The target is hydrogenase maturation factor HypA from Candidatus Methanosuratincola.

Target sequence: MHEFSLATSLIDYVSEVAKKNGIAKVRELHLEVGDMTHIDPRQLRFCIKIAGQNTVAQGSRVYIKRRSPVLKCLGCGASSKLKRGKSISDYSMTCPACGSEDVELEGGRELLLKRIKGVKKEDPGEKFTS

Starting binder sequence: GKPGGPPPGSPYDPFEIYRLFMFLFEALKFIRRVKDPKVKKRLEELAEEYHQLILKLSELLREGSEEAMKEAEKVREELERYKEELERIMRENQ

Co-folded model of the target and the binder:
Amino acid sequence: MHEFSLATSLIDYVSEVAKKNGIAKVRELHLEVGDMTHIDPRQLRFCIKIAGQNTVAQGSRVYIKRRSPVLKCLGCGASSKLKRGKSISDYSMTCPACGSEDVELEGGRELLLKRIKGVKKEDPGEKFTS
Amino acid sequence: GKPGGPPPGSPYDPFEIYRLFMFLFEALKFIRRVKDPKVKKRLEELAEEYHQLILKLSELLREGSEEAMKEAEKVREELERYKEELERIMRENQ
């Protein structure tokens, strides 16, 4: 599975969103990518630039924010990032601030188009009235 | 919504790896509370194998060749077997 397949699908979606919102040219794409996926953000960015050629997204700047899941302590309220390890011993599953075992994992699964910024189309109705 | 589907011949679900990690983390939380050392050791052994299978699946999905996708299906079957065994032991030791 490859970042190009994701990029192609993303550009199709961006094109649909742009059409729906009257955007003639996409200037910026803002994405979030979870650390617990197999997605390589550098490869994804490259593939998006290729897939976006000859579309409304051609030449757009691609911003990718990485999301780690967080370990949220229900005991003391502290949060800490949980990074992918090489062995189960790399995951303590306890609060690093207070040692509580009452912890929850949140986030880190994202592949999201958070925001499109671009230039709006002219209102077709105004051509008719002017 | 999210982008459309994967390339032909190879289903792509970017959240599959995430869901497998979420189960692993649930198991690790349980293992931490286990007091019987034989049960704890057995669960740790299974969880380590499960974790290595997640890492292998992630690598195969990144490679994406036809051969890698065939191997990925075998790894998915192994993951399911380890998950079932982990769940069984956890139920027996609540």

Every structure and outcome here is a computed prediction, not a laboratory measurement.

## Variant 1: F21A

For F21A, the model expects binding to fall sharply. Phe21, in the binder's first helix, rests against the target's Met36 and Arg84. Alanine keeps only a methyl group in place of the ring, and the model can no longer place the binder reliably. The ring probably supplies nonpolar surface on which the interface depends. The starting design remains the running best.

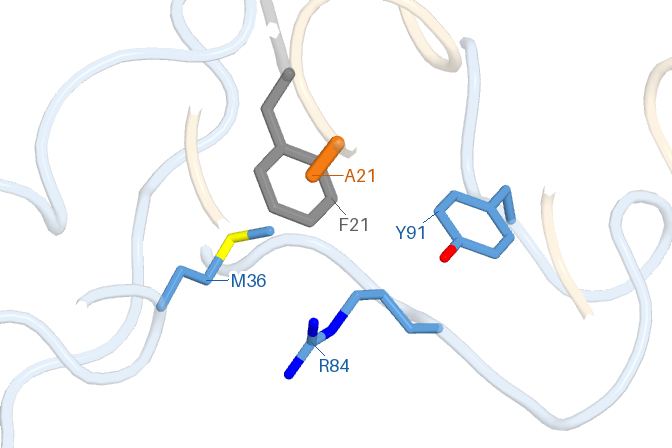
F21A near the target's Met36, Arg84 and Tyr91, with the old side chain in gray, the new one in orange and target residues in blue. Dashes in these pictures mark polar contacts in a single prediction; the text goes by what most predictions agree on, which may be fewer bonds.

## Variant 2: L28F

Once L28F is introduced, the predicted interaction weakens greatly. Leu28, further along the same helix, lies against the target's Ile88 and Tyr91. Phenylalanine is also hydrophobic, yet it yields no dependable model of the complex. A plausible reading is that the space suits a flexible, branched side chain and cannot take a rigid ring. Leu28 stays.

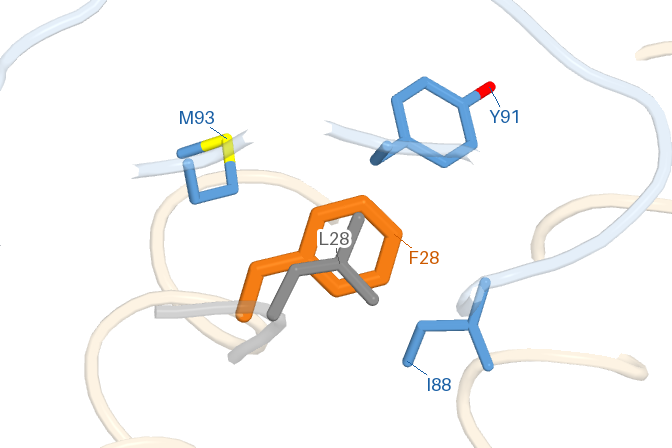
L28F beside the target's Ile88, Tyr91 and Met93.

## Variant 3: Y18F

For the Y18F variant, predicted affinity stays about level with the running best. Tyr18, in the first helix, touches the target's Gly108 and Arg109 and makes a backbone-to-backbone hydrogen bond with its Met36. Phenylalanine preserves all of this and adds packing against Met36 and Gly107. The tyrosine hydroxyl therefore seems to contribute little. The change is not kept.

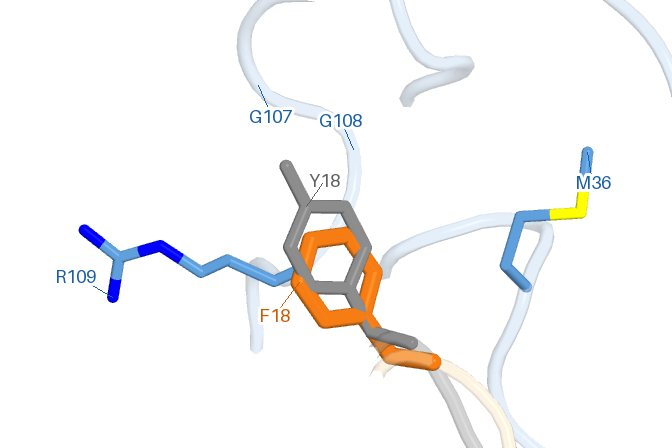
Y18F with the target's Met36, Gly107, Gly108 and Arg109.

## Variant 4: S65H

For S65H, the model expects binding to hold. Position 65 sits in a binder loop, where neither serine nor histidine makes lasting contact with the target. A side chain with no partner has little opportunity to affect the interface, and the running best is unchanged.

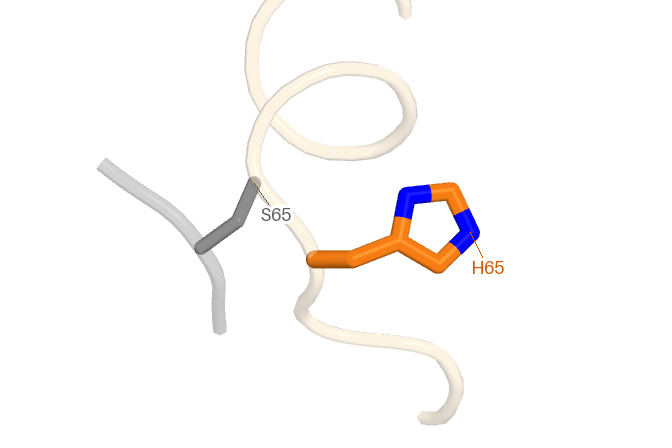
S65H, with no target residue close enough to be drawn.

## Variant 5: K29I

Once K29I is introduced, the modelled interaction strengthens. Lys29, in the first helix, leans on the target's Met93 and hydrogen-bonds to the backbone of its Val103. Isoleucine gives up that bond but packs against Met93, Val103 and Leu105. All three are nonpolar, so a branched hydrocarbon probably suits them better than a charged amine, which is costly to remove from water.

Nearby, the binder's Arg33 gains a salt bridge to the target's Asp102, and the binder's Glu26 replaces Met22 against the target's Leu105. This variant becomes the running best.

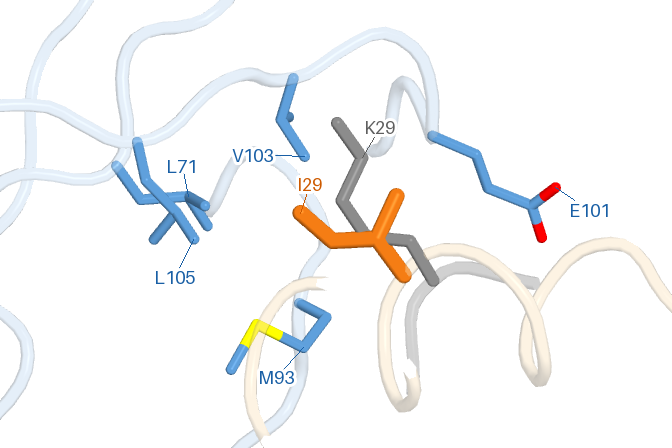
K29I among the target's Leu71, Met93, Glu101, Val103 and Leu105.

## Variant 6: F15Q and E26V

For the variant with F15Q and E26V, predicted affinity falls relative to the running best. Both positions lie in the first helix. Phe15 packs against the target's Arg109, whereas Gln15 makes a backbone hydrogen bond with its Glu110. Glu26 rests on the target's Leu105, which the shorter valine only grazes.

The binder's Ile17 and Tyr18 also form backbone hydrogen bonds with Glu110, while losing their contacts with the target's Thr37 and His38 and the bond to its Met36, respectively. The new bonds apparently do not repay these losses, but the two changes cannot be judged separately. Neither is kept.

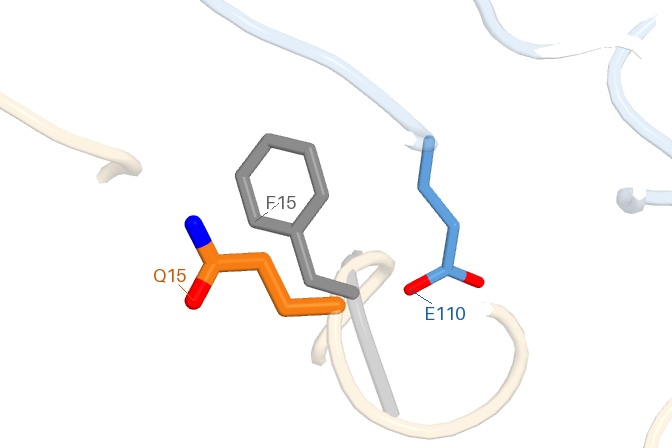
F15Q near the target's Glu110, with the old binder laid onto the new pose.

## Variant 7: F25M

For F25M, the model expects binding to fall steeply. From the middle of the first helix, Phe25 reaches the target's Met36, Leu82, Tyr91, Met93 and Leu105. Methionine loses touch with both target methionines, and the binder shifts on the target. A broad, flat ring seems to span this hydrophobic patch in a way that a slender chain cannot. Phe25 stays.

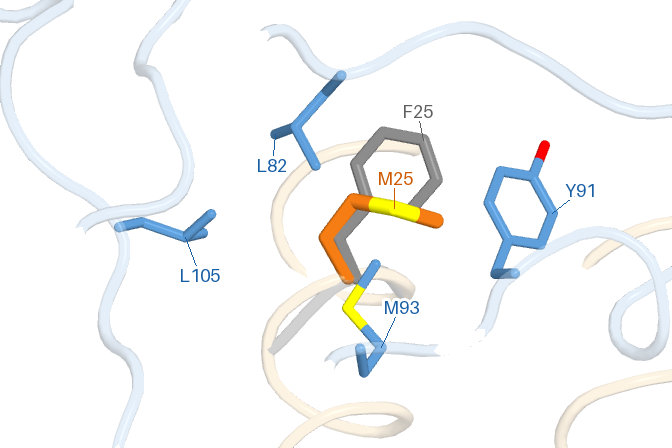
F25M with the target's Leu82, Tyr91, Met93 and Leu105, the old binder laid onto the new pose.

## Variant 8: K2P

Once K2P is introduced, the predicted interaction persists essentially unaltered. Position 2 is in the binder's N-terminal loop, and neither residue engages the target steadily. Removing a charge and restricting the backbone here appears to matter little. The running best stands.

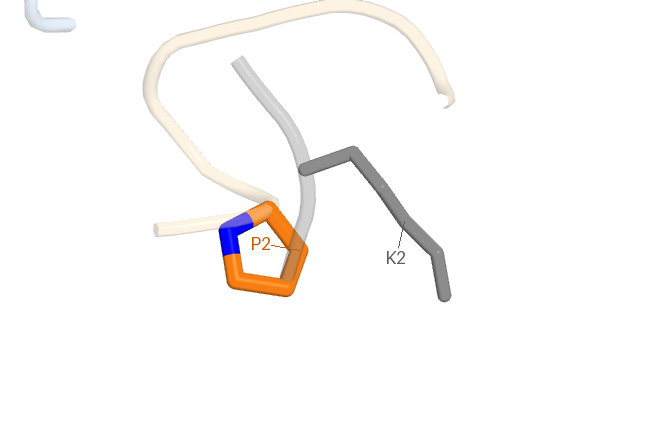
K2P, with no target residue near enough to be shown.

## Variant 9: P14I

For the P14I variant, predicted affinity stays roughly level. Pro14, in the loop just before the first helix, touches the target's Leu6 and Ile39. Isoleucine keeps Ile39 and trades Leu6 for Leu111. One nonpolar contact replaces another, which may explain the even result. Pro14 is retained.

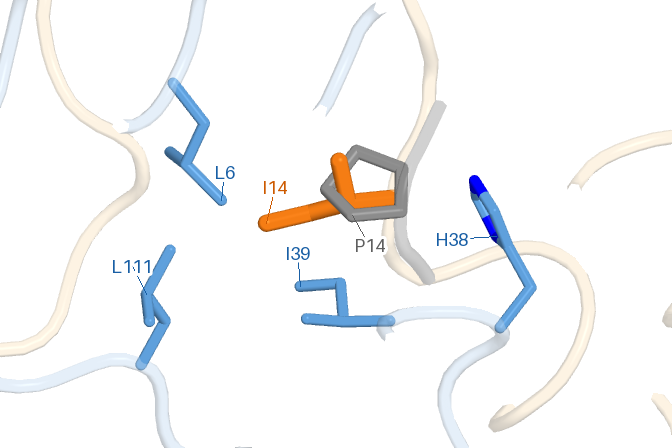
P14I near the target's Leu6, His38, Ile39 and Leu111.

## Variant 10: Y18V

For Y18V, the model expects binding to rise. Tyr18 lies against the target's Met36, Gly108 and Arg109. Valine keeps Met36 and Arg109 and adds Thr37, while giving up Gly108 and the backbone hydrogen bond to Met36.

The binder also settles into a different position. Its Pro14 and Phe15 now reach the target's Leu111, its Phe21 exchanges Arg84 for His38, and its Met22 and Glu26 lose contact with Pro69 and Leu105, respectively. Since phenylalanine at position 18 made little predicted difference, the gain plausibly comes from removing the ring and letting the helix seat differently. Y18V joins K29I in the running best.

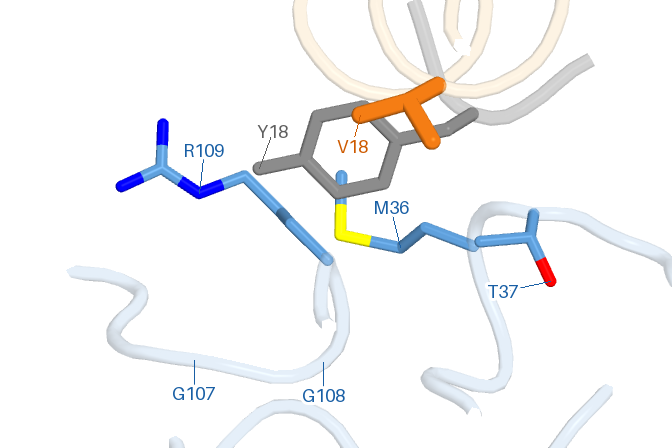
Y18V with the target's Met36, Thr37, Gly107, Gly108 and Arg109.

## Variant 11: E48V

Once E48V is introduced, the predicted interaction weakens drastically. Glu48, in the binder's second helix, packs against the target's Ser87 and Ile88 and hydrogen-bonds to both Ser87 and the Ile88 backbone. With valine, the model finds no trustworthy arrangement of the two proteins. Valine's side chain is short and cannot accept hydrogen bonds, so a polar anchor has probably been lost. Glu48 stays.

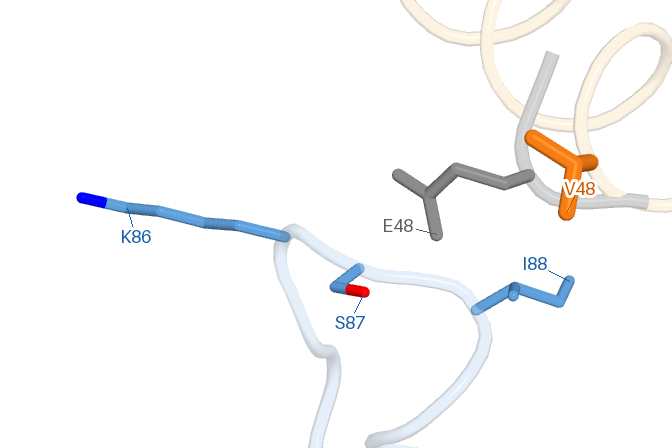
E48V beside the target's Lys86, Ser87 and Ile88.

## Variant 12: M22H and H51W

For the variant with M22H and H51W, predicted affinity falls. In the first helix, Met22 touches the target's Met36 and Arg109, and histidine keeps only Arg109. In the second, His51 packs against the target's Lys86, Ser87 and Ile88, and tryptophan extends this to Gly85 and Tyr91.

However, the binder's Glu48 loses its hold on the target's Ser87, and Phe25 parts from the target's Met93. The large indole may crowd its neighbours, although the histidine at position 22 could also be responsible. Both changes are dropped.

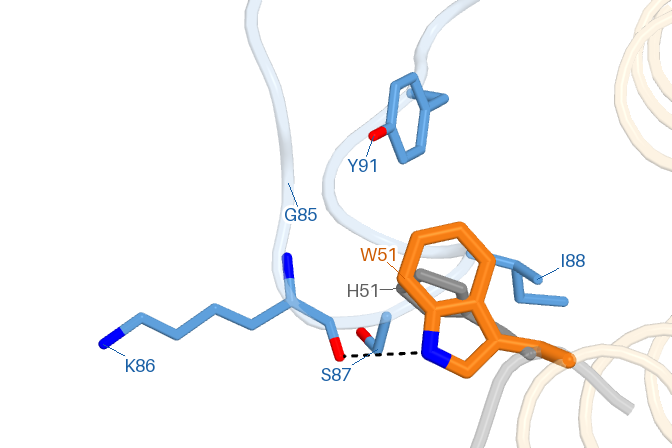
H51W against the target's Gly85, Lys86, Ser87, Ile88 and Tyr91.

## Variant 13: R33H

For R33H, the model expects binding to hold. Arg33, in the first helix, forms a salt bridge with the target's Asp102. Histidine instead touches the target's Glu101 and hydrogen-bonds to its backbone. One polar contact seems able to stand in for another along this acidic stretch. Arg33 remains.

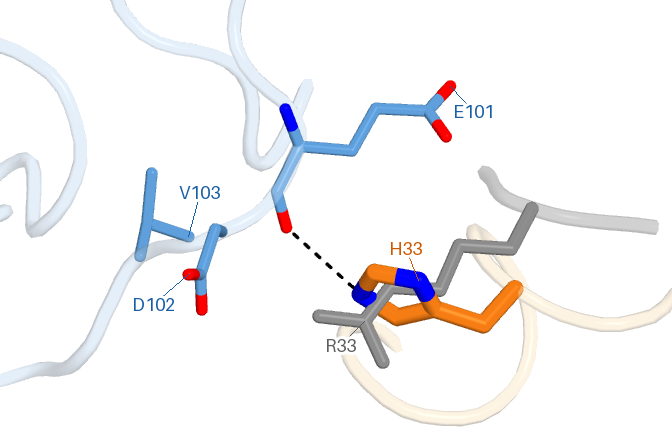
R33H near the target's Glu101, Asp102 and Val103.

## Variant 14: M22Q and E48A

Once M22Q and E48A are introduced, the modelled interaction weakens severely. Gln22 keeps methionine's contacts with the target's Met36 and Arg109. Ala48 still touches the target's Ile88 but makes neither of glutamate's hydrogen bonds, and the binder's Glu44 and Ala47 lose contact with Ile88.

This paired test cannot assign the loss to one change, though the result for E48V makes position 48 the likelier cause. The running best is unchanged.

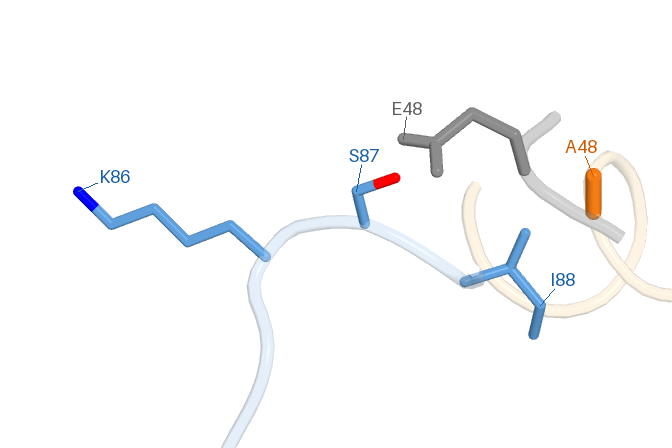
E48A beside the target's Lys86, Ser87 and Ile88.

## Variant 15: K2P and H51F

For the variant with K2P and H51F, predicted affinity rises relative to the running best. Pro2, like the lysine it replaces, has no lasting target contact. Phe51 keeps histidine's packing against the target's Lys86, Ser87 and Ile88 and adds Gly85 and Tyr91.

Because K2P alone was about neutral in an earlier design, H51F is the probable source of the gain. Phenylalanine reaches the same target residues as tryptophan did, but here the binder's Glu48 keeps its bond to Ser87. A single nonpolar ring may fill the space without crowding it. Both changes enter the running best.

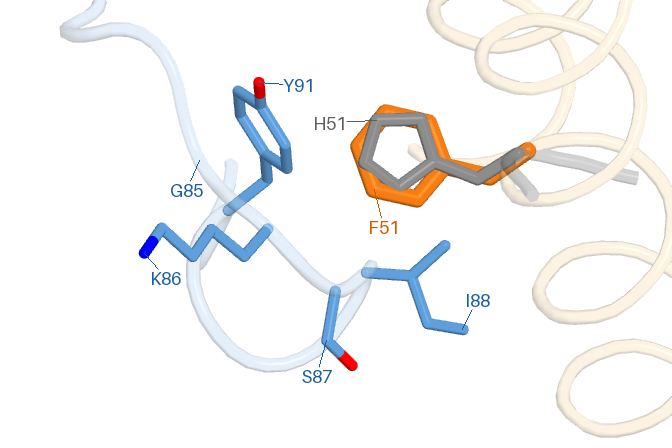
H51F against the target's Gly85, Lys86, Ser87, Ile88 and Tyr91.

## Variant 16: M22E

For M22E, the model expects binding to stay about the same. In the running best, Met22 touches only the target's Arg109. Glutamate keeps that contact, adds a salt bridge to it and also reaches the target's Met36. The contacts do not explain why this brings no predicted gain, though the cost of stripping water from two charges may offset their attraction. Met22 is retained.

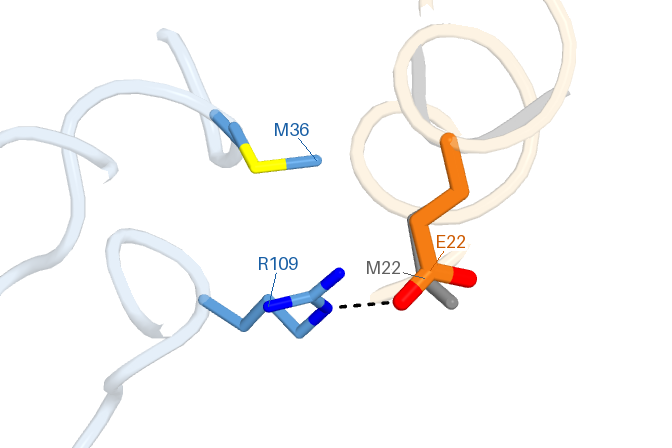
M22E with the target's Met36 and Arg109.

## What this target wants from a binder

The best design overall is variant 15, which carries K2P, Y18V, K29I and H51F. It is predicted to bind far better than the starting design, and the model is confident in its interface.

Final binder sequence: GPPGGPPPGSPYDPFEIVRLFMFLFEALIFIRRVKDPKVKKRLEELAEEYFQLILKLSELLREGSEEAMKEAEKVREELERYKEELERIMRENQ

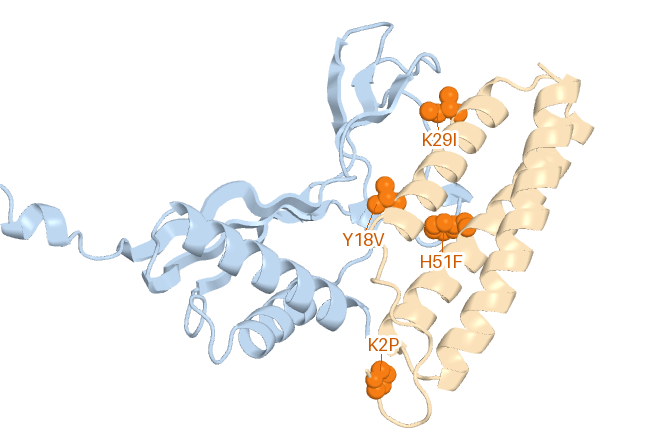
The final complex, with the target in pale blue, the binder in pale orange and the side chains that differ from the start as orange spheres.

The predictions favor a first helix with hydrophobic side chains of well-matched shape. They call for phenylalanine at binder position 21, against the target's Met36 and His38, and at 25, across the patch that includes Leu82, Tyr91 and Met93. Leucine suits position 28 beside the target's Ile88, isoleucine suits 29 beside its Met93, and a compact valine suits 18 beside its Met36 and Thr37.

On the second helix, the predictions favor gripping the target's Gly85 to Tyr91 segment in two ways, with hydrogen bonds from glutamate at position 48 and packing from phenylalanine at 51. Binder positions 2, 14, 33 and 65 tolerate the substitutions tried, and position 22 accepts glutamate.

The changes to avoid, according to the model, are removing the ring at 21 or 25, adding one at 28, and replacing Glu48 with a small nonpolar residue. The pairs F15Q with E26V and M22H with H51W are also disfavored, although their members are not tested singly.